The target is the stress response protein NhaX from Pullulanibacillus, or possibly one domain of it: MKYDKVLIAFDGSEGSCRALEHAIDHIQGELTVATVVKVDKGTPLVAAPSAAQAEVNPVILNNANYQVPPNPGGAIVTPDQEVFRQQKEEELRVKGENVLHVAKQILASRQAKAHTEILEGKPEKRIVEHAEIHDYDLIVVGSRGLSGLKKLMLGSVSQKIVQDAECEVLVVK

The starting binder is an 82-residue miniprotein: GKRIKRVIFLFPLELDEDGELNETVEVFNPLDDEDDTVEIEVFVSPNGKVEVFVPNGGNVRVRLEVEDDLIYITVEMELDED

Predicted starting complex, target first:
């Protein structure tokens, strides 16, 4: 199979490992292995630690004719907010690097080369978006195994990628 | 022209004790309801004959290729954007 730019969606699962191995062995093209690191939904991006620990009686704050209006000049990141943001960024980087370490081991064992990318957000959206922005002509995804089932099973992420991608999608069992 | 969406499924050619293979592939069909899928059945007989069964649907074409003991099923779905 011959393509120009190939994006392999990789999360370290056995399915994604088989997908990468197949791409290395059978697909001609410039390979990029991308992993997507999810953001915790309950983690606020700005002022979260202060806001989470400063639960105040809403009735008292609703005397807010006293205005505190906030100058949201508080939109400027304070030192505590900057530390929290830096810790979050480091956590995301470490998670992404751990997953890509598995991919790099596979690449090295097969004497193959590929670009690697760490994306942040929802995997199903970021993979499709990344493929469109950078003009990939194939997305490669893995599937769940057929444990006792006669049917190929797609995870929710792979199914959404198949549904939403504009380019071709290869599903490796 | 028509817009064509292509999905390729790959699985190993593994025959059972009777020398047969029977696999089912489900793919989302965007022209049916959002939750409907097209089931494609692939059967390999003991004499090596390969048969593919596709339900009656005007917008789906299926092509099967076998290479290096791998089965490639290409599903092409014609969309309504002509």

The site centers on the target's strand from E168 to V172. The binder's first strand pairs with it, hydrogen bonding backbone to backbone with V169, V171 and the following K173. To one side lie the target's helical H22 and H26. To the other lie its L149–L152 loop and the helix bearing Q159, V162 and Q163. Residues numbered above 82 always belong to the target.

All structures and binding outcomes here come from prediction, and none has been measured.

## Variant 1: L10V/D80V

The binder's L10, on the first strand, packs against the target's H22 and V172, while D80 sits in a loop with no steady contact. Against the starting design, the predicted binding outcome for L10V/D80V is a gain, and both changes are carried forward.

V10 keeps those contacts and its backbone bonds, and adds L170. The binder's T24 also gains a backbone bond to K150. Valine favors strands and may fit this nonpolar patch more neatly, although a contribution from V80, which makes no lasting contact, cannot be excluded.

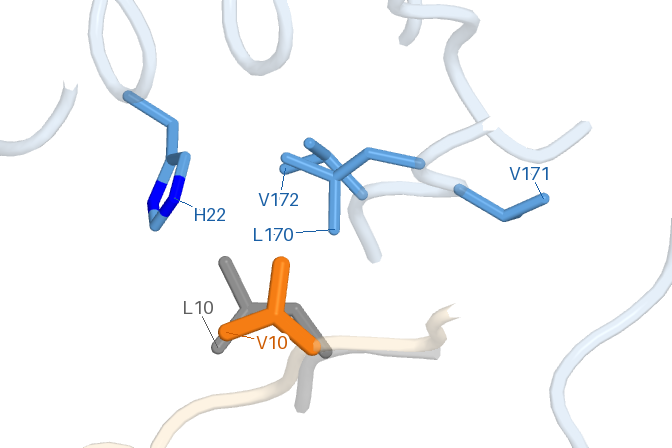
L10V beside the target's H22, L170, V171 and V172, with the old side chain gray, the new one orange and target residues blue. These views use one predicted model apiece and draw its polar contacts as dashes; the description keeps to bonds found in a majority of the models.

## Variant 2: F28P/T37W/T74D

F28, on the binder's second strand, rests against Q163. T37 on the third strand and T74 on the sixth have no regular target partner. I'd call F28P/T37W/T74D a predicted winner for binding the target, and it becomes the best design so far.

P28 touches both V162 and Q163, and W37 reaches Q159 and V162. D74 stays out of contact. Elsewhere on the binder, R6 gains a backbone bond to V169, V25 meets L152, and D35 hydrogen bonds to Q163. The proline and tryptophan rings plausibly cover the target's helix better together, but their effects are not separated.

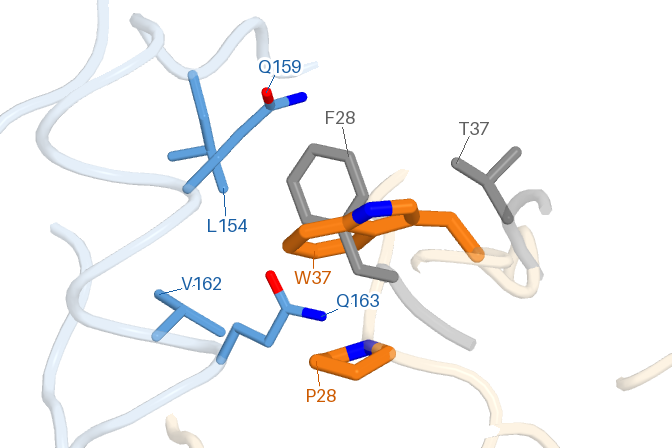
F28P and T37W with the target's L154, Q159, V162 and Q163.

## Variant 3: R3E/P28N

The binder's R3 now only grazes E166, while P28 lies against V162 and Q163. Once R3E/P28N is introduced, the design is predicted to become a much weaker binder, so it is set aside.

N28 turns to Q159, forming a hydrogen bond but leaving V162. E3 has no steady contact, and the R6–V169 and D35–Q163 bonds disappear. A polar amide is probably poor cover for valine, and a negative charge near E166 may add to the cost.

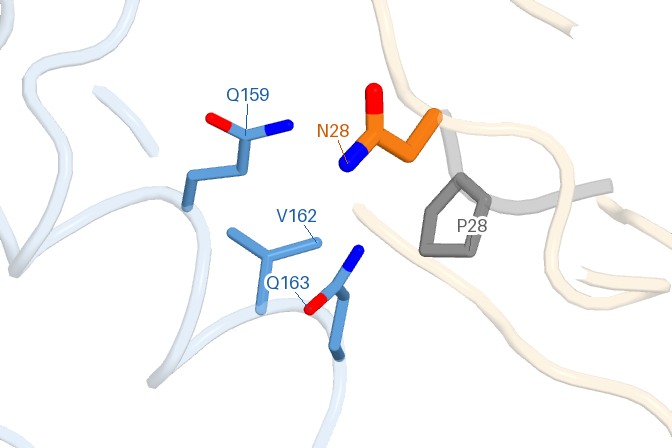
P28N with the target's Q159, V162 and Q163.

## Variant 4: K5Y/F9V/V10I/F11M

All these changes fall on the binder's first strand. K5 hydrogen bonds to the backbone of V162 and A165, F9 packs against L152 and V171, V10 sits among the target's H22, L170 and V172, and F11 lies along K173. Next to the best design so far, this variant is predicted to bind far worse and is dropped.

No reliable bound arrangement emerges, so there are no new contacts to read. Losing the lysine's amine and both aromatic rings could plausibly undermine the central strand.

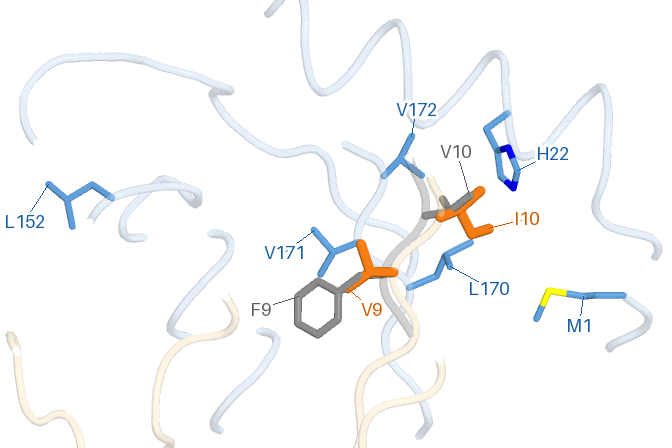
V10I and F9V with the target's M1, H22, L152, L170, V171 and V172.

## Variant 5: P12E/L21F/P30M

The binder's P12 brushes K173 at the end of the first strand. L21, on the second strand, and P30, in a loop, have no steady contacts. Carrying P12E/L21F/P30M, the binder is expected to attach much less firmly, and the changes are not kept.

M30 reaches V162, and some packing appears elsewhere, but the binder's K5 and R6 lose their bonds to the backbone of V162 and V169, respectively. Prolines restrict backbone shape, so removing them may disturb how the first strand sits.

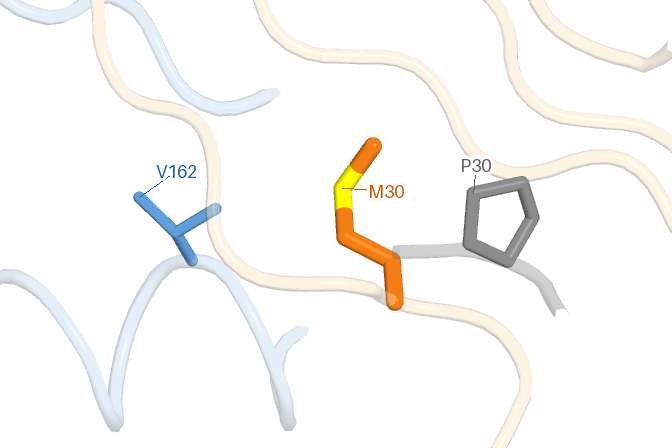
P30M near the target's V162, with the old binder laid onto the new pose.

## Variant 6: P28Q/W37L

The binder's P28 covers V162 and Q163, and W37 covers Q159 and V162. Carrying P28Q/W37L, the binder is predicted to bind worse than the best design so far, which stays in place.

Like asparagine earlier, Q28 hydrogen bonds to Q159 and gives up V162. L37 only skims Q159, and the R6–V169 and D35–Q163 bonds again vanish. The new hydrogen bond apparently cannot repay the lost nonpolar coverage.

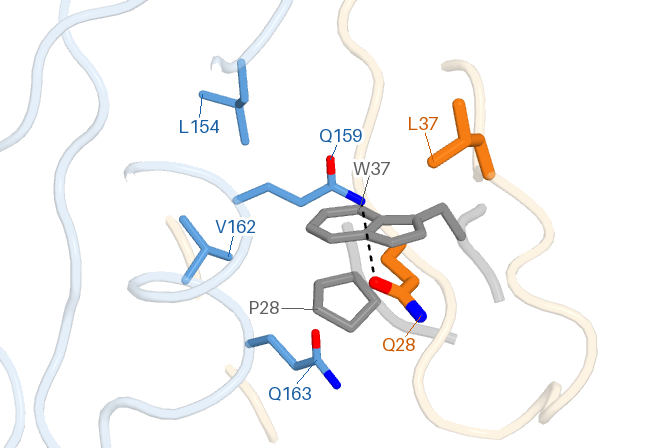
P28Q and W37L with the target's L154, Q159, V162 and Q163.

## Variant 7: R6H/P12A/V25L/E39D

On the binder, R6 forms a salt bridge with E168 and a backbone bond with V169, P12 grazes K173, V25 touches L152, and E39 pairs with K151. The computed binding outcome for R6H/P12A/V25L/E39D, compared with the best design so far, is a large loss, and it is discarded.

The binding position is now uncertain. Histidine is shorter than arginine and mostly uncharged, and aspartate has less reach than glutamate, so both salt bridges may suffer even though the swaps look conservative.

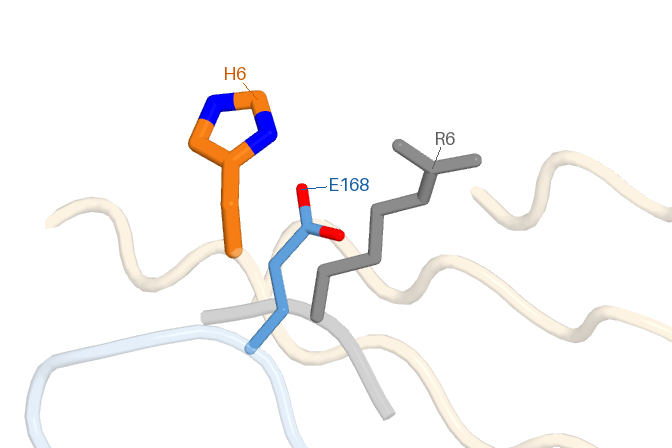
R6H beside the target's E168, with the variant laid onto the earlier design's pose.

## Variant 8: I4T/L21F/D33P/V38I

The binder's I4, L21 and V38 lie on its first, second and third strands, and D33 lies in a loop. None touches the target consistently. I'd call I4T/L21F/D33P/V38I a winner for predicted binding, and it becomes the best design so far.

The backbones of the binder's P33 and E34 now hydrogen bond to Q163, replacing the bond from D35. W37 extends onto Q163, while P28 leaves it and V25 leaves L152. Proline may hold the loop in a shape that suits Q163, though the other changes could help from within the fold. L21F also appeared in variant 5, so it does not decide the outcome alone.

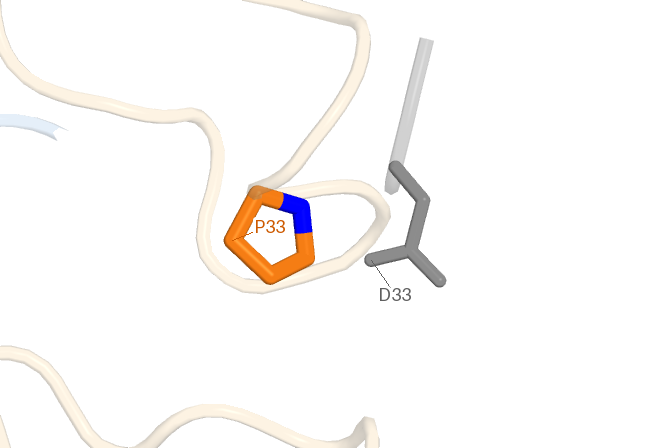
D33P, with the old binder laid onto the new pose and no target residue close enough to draw.

## Variant 9: R6Q/N22L/E23R

The binder's R6 pairs with E168. On the second strand, N22 lightly touches K150, and E23 skims the L149–L152 loop and K173. With R6Q/N22L/E23R introduced, the modelled binder becomes far weaker, and the changes are dropped.

The prediction finds no dependable placement. Charge offers a likely explanation: glutamine cannot form a salt bridge with E168, and R23 would bring a positive charge toward the target's lysines.

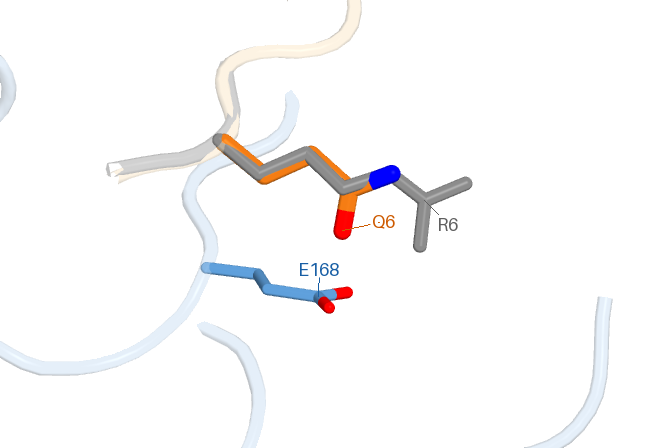
R6Q beside the target's E168, with the variant laid onto the earlier design's pose.

## Variant 10: W37M/L70I

The binder's W37 spans Q159, V162 and Q163, while L70, on the sixth strand, rests on the target's H26. Next to the best design so far, W37M/L70I is computed to bind much worse and is not kept.

M37 retains only Q159, and the binder's E34 loses its bond to Q163. I70 keeps the target's H26 and adds its H22, which points suspicion toward position 37. As with leucine, a smaller nonpolar side chain seems unable to match tryptophan's broad face.

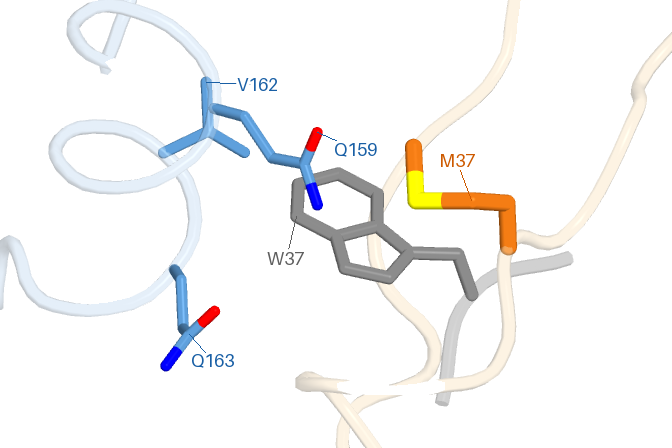
W37M with the target's Q159, V162 and Q163.

## Variant 11: R3E/F9L/E26S

The binder's R3 grazes E166, F9 packs against L152 and V171, and E26 forms a salt bridge with K151. Carrying R3E/F9L/E26S, the binder is predicted to attach far less firmly, so the best design so far stands.

L9 keeps the same partners, but S26 makes only glancing contacts and E3 has no steady partner. The R6–V169 and E34–Q163 bonds go, as does W37's contact with V162. The missing salt bridge is a likely cost, though R3E has now accompanied a large loss twice.

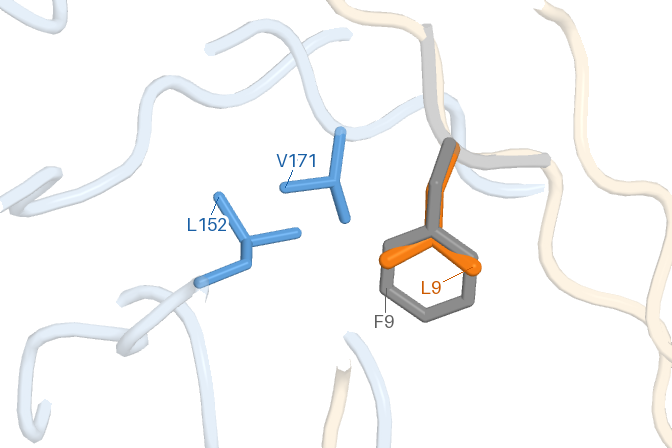
F9L with the target's L152 and V171.

## Variant 12: R6Y/V10S/W37H/Y72Q

The binder's R6 pairs with E168, V10 fills the patch by L170 and V172, W37 covers the helix around V162, and Y72 packs against the target's M1 and H22. Carrying these changes, the binder is expected to bind far worse than the best design so far, and they are discarded.

No convincing complex forms in the model. Removing a charge while making several packing residues smaller and more polar probably weakens the site throughout.

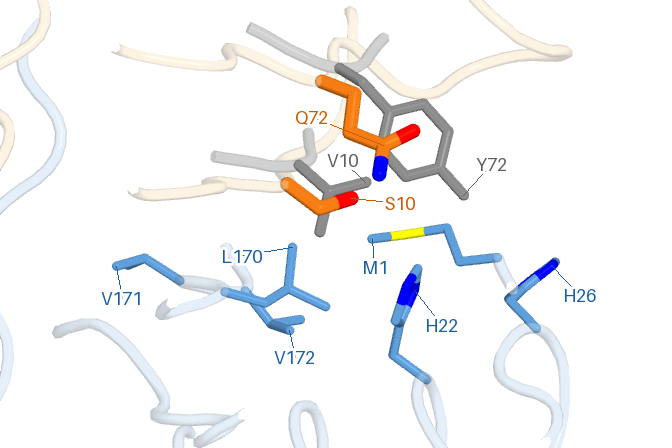
V10S and Y72Q with the target's M1, H22, H26, L170, V171 and V172, the variant laid onto the earlier design's pose.

## Variant 13: K5W/I8V/E26Q/P28V

The binder's K5 bonds to the backbone of V162 and A165. I8 pairs with the target's strand and packs against L170, E26 bridges to K151, and P28 touches V162. The predicted outcome for K5W/I8V/E26Q/P28V, relative to the best design so far, is a large loss of binding, and it is dropped.

Again the binder has no well-defined position. Tryptophan is unlikely to reproduce lysine's hydrogen bonds, and glutamine lacks the charge that complements K151. The effects of the valines cannot be judged separately.

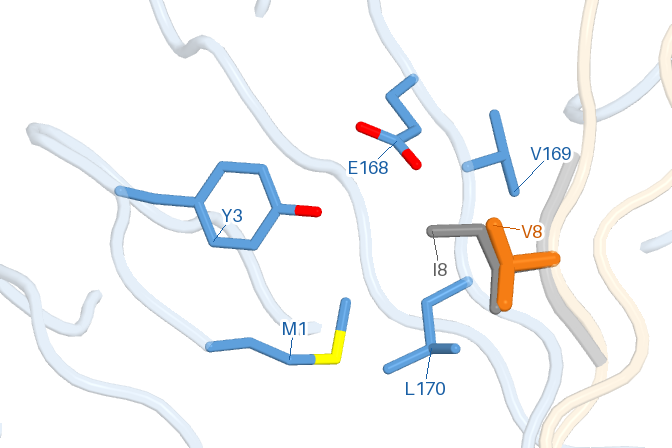
I8V with the target's M1, Y3, E168, V169 and L170.

## Variant 14: K5G/W37H

The binder's K5 reaches the backbone at the end of the target's helix, and W37 lies across Q159, V162 and Q163 of that helix. I'd call K5G/W37H a loser for predicted binding by a wide margin, and it is not carried forward.

Neither G5 nor H37 holds a steady contact, and the E34–Q163 bond disappears. Glycine has no side chain to offer, and histidine's ring is probably too small and polar to replace tryptophan's.

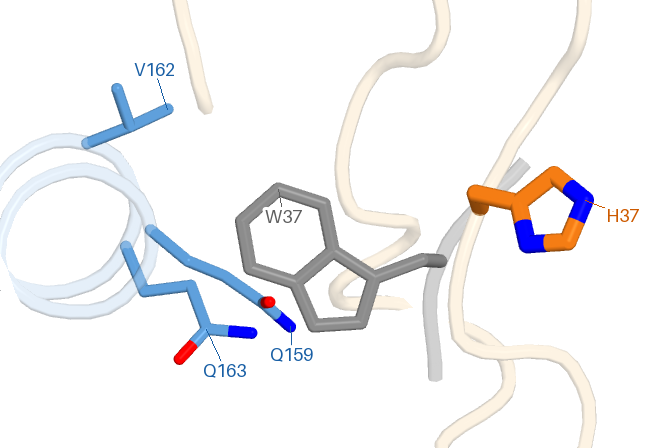
W37H with the target's Q159, V162 and Q163.

## Variant 15: F11E/N22T/P28F

The binder's F11 now packs against both L152 and K173, N22 brushes K150, and P28 touches V162. Once F11E/N22T/P28F is introduced, the design is predicted to be a much weaker binder, and it is set aside.

E11 keeps K173 but loses L152, and T22 drifts out of contact. F28 touches V162 and Q163, yet the K5–V162, R6–V169 and E34–Q163 bonds are lost. Touching V162 thus seems insufficient at position 28, where proline's compact shape may also matter. A charge beside the nonpolar L152 could be costly too.

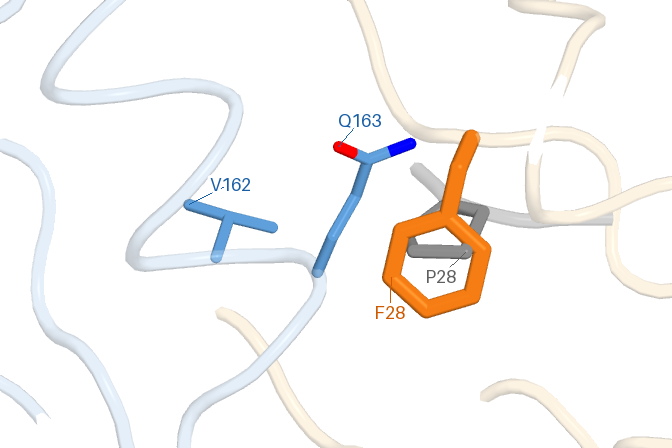
P28F with the target's V162 and Q163.

## The final design

The best design overall is variant 8, which carries I4T/L10V/L21F/F28P/D33P/T37W/V38I/T74D/D80V relative to the start. It is predicted to bind far better than the starting design, with a confidently modelled interface.

Its sequence is: GKRTKRVIFVFPLELDEDGEFNETVEVPNPLDPEDDWIEIEVFVSPNGKVEVFVPNGGNVRVRLEVEDDLIYIDVEMELVED

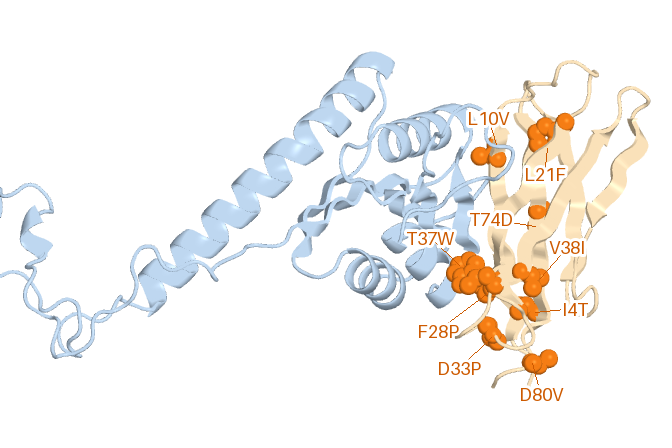
The final complex, with the target pale blue, the binder pale orange and the side chains that differ from the start as orange spheres.

## What this target wants

The predictions favor a binder strand paired with the target's V169, V171 and K173 and lined with nonpolar side chains. On the binder, that means V7 against V162, I8 against L170, phenylalanines at 9 and 11 by L152, and a compact valine at 10 by L170 and V172. The binder's L70 and Y72 cover the target's H26, H22 and M1.

Along the target's helix, they favor a broad tryptophan at binder position 37, proline at 28, and a loop whose backbone at 33 and 34 meets Q163. Around the edges, the binder's K5 bonds to the backbone of V162 and A165, and R6 pairs with E168. Its acidic D16 meets K150, and E26 and E39 meet K151, while T24 pairs with the backbone of that loop.

The predictions disfavor shrinking W37, placing polar amides at 28, replacing K5 or R6, and removing or reversing the charges that complement the target. Because every variant combines changes, these preferences are inferences, best supported where the same pattern recurs.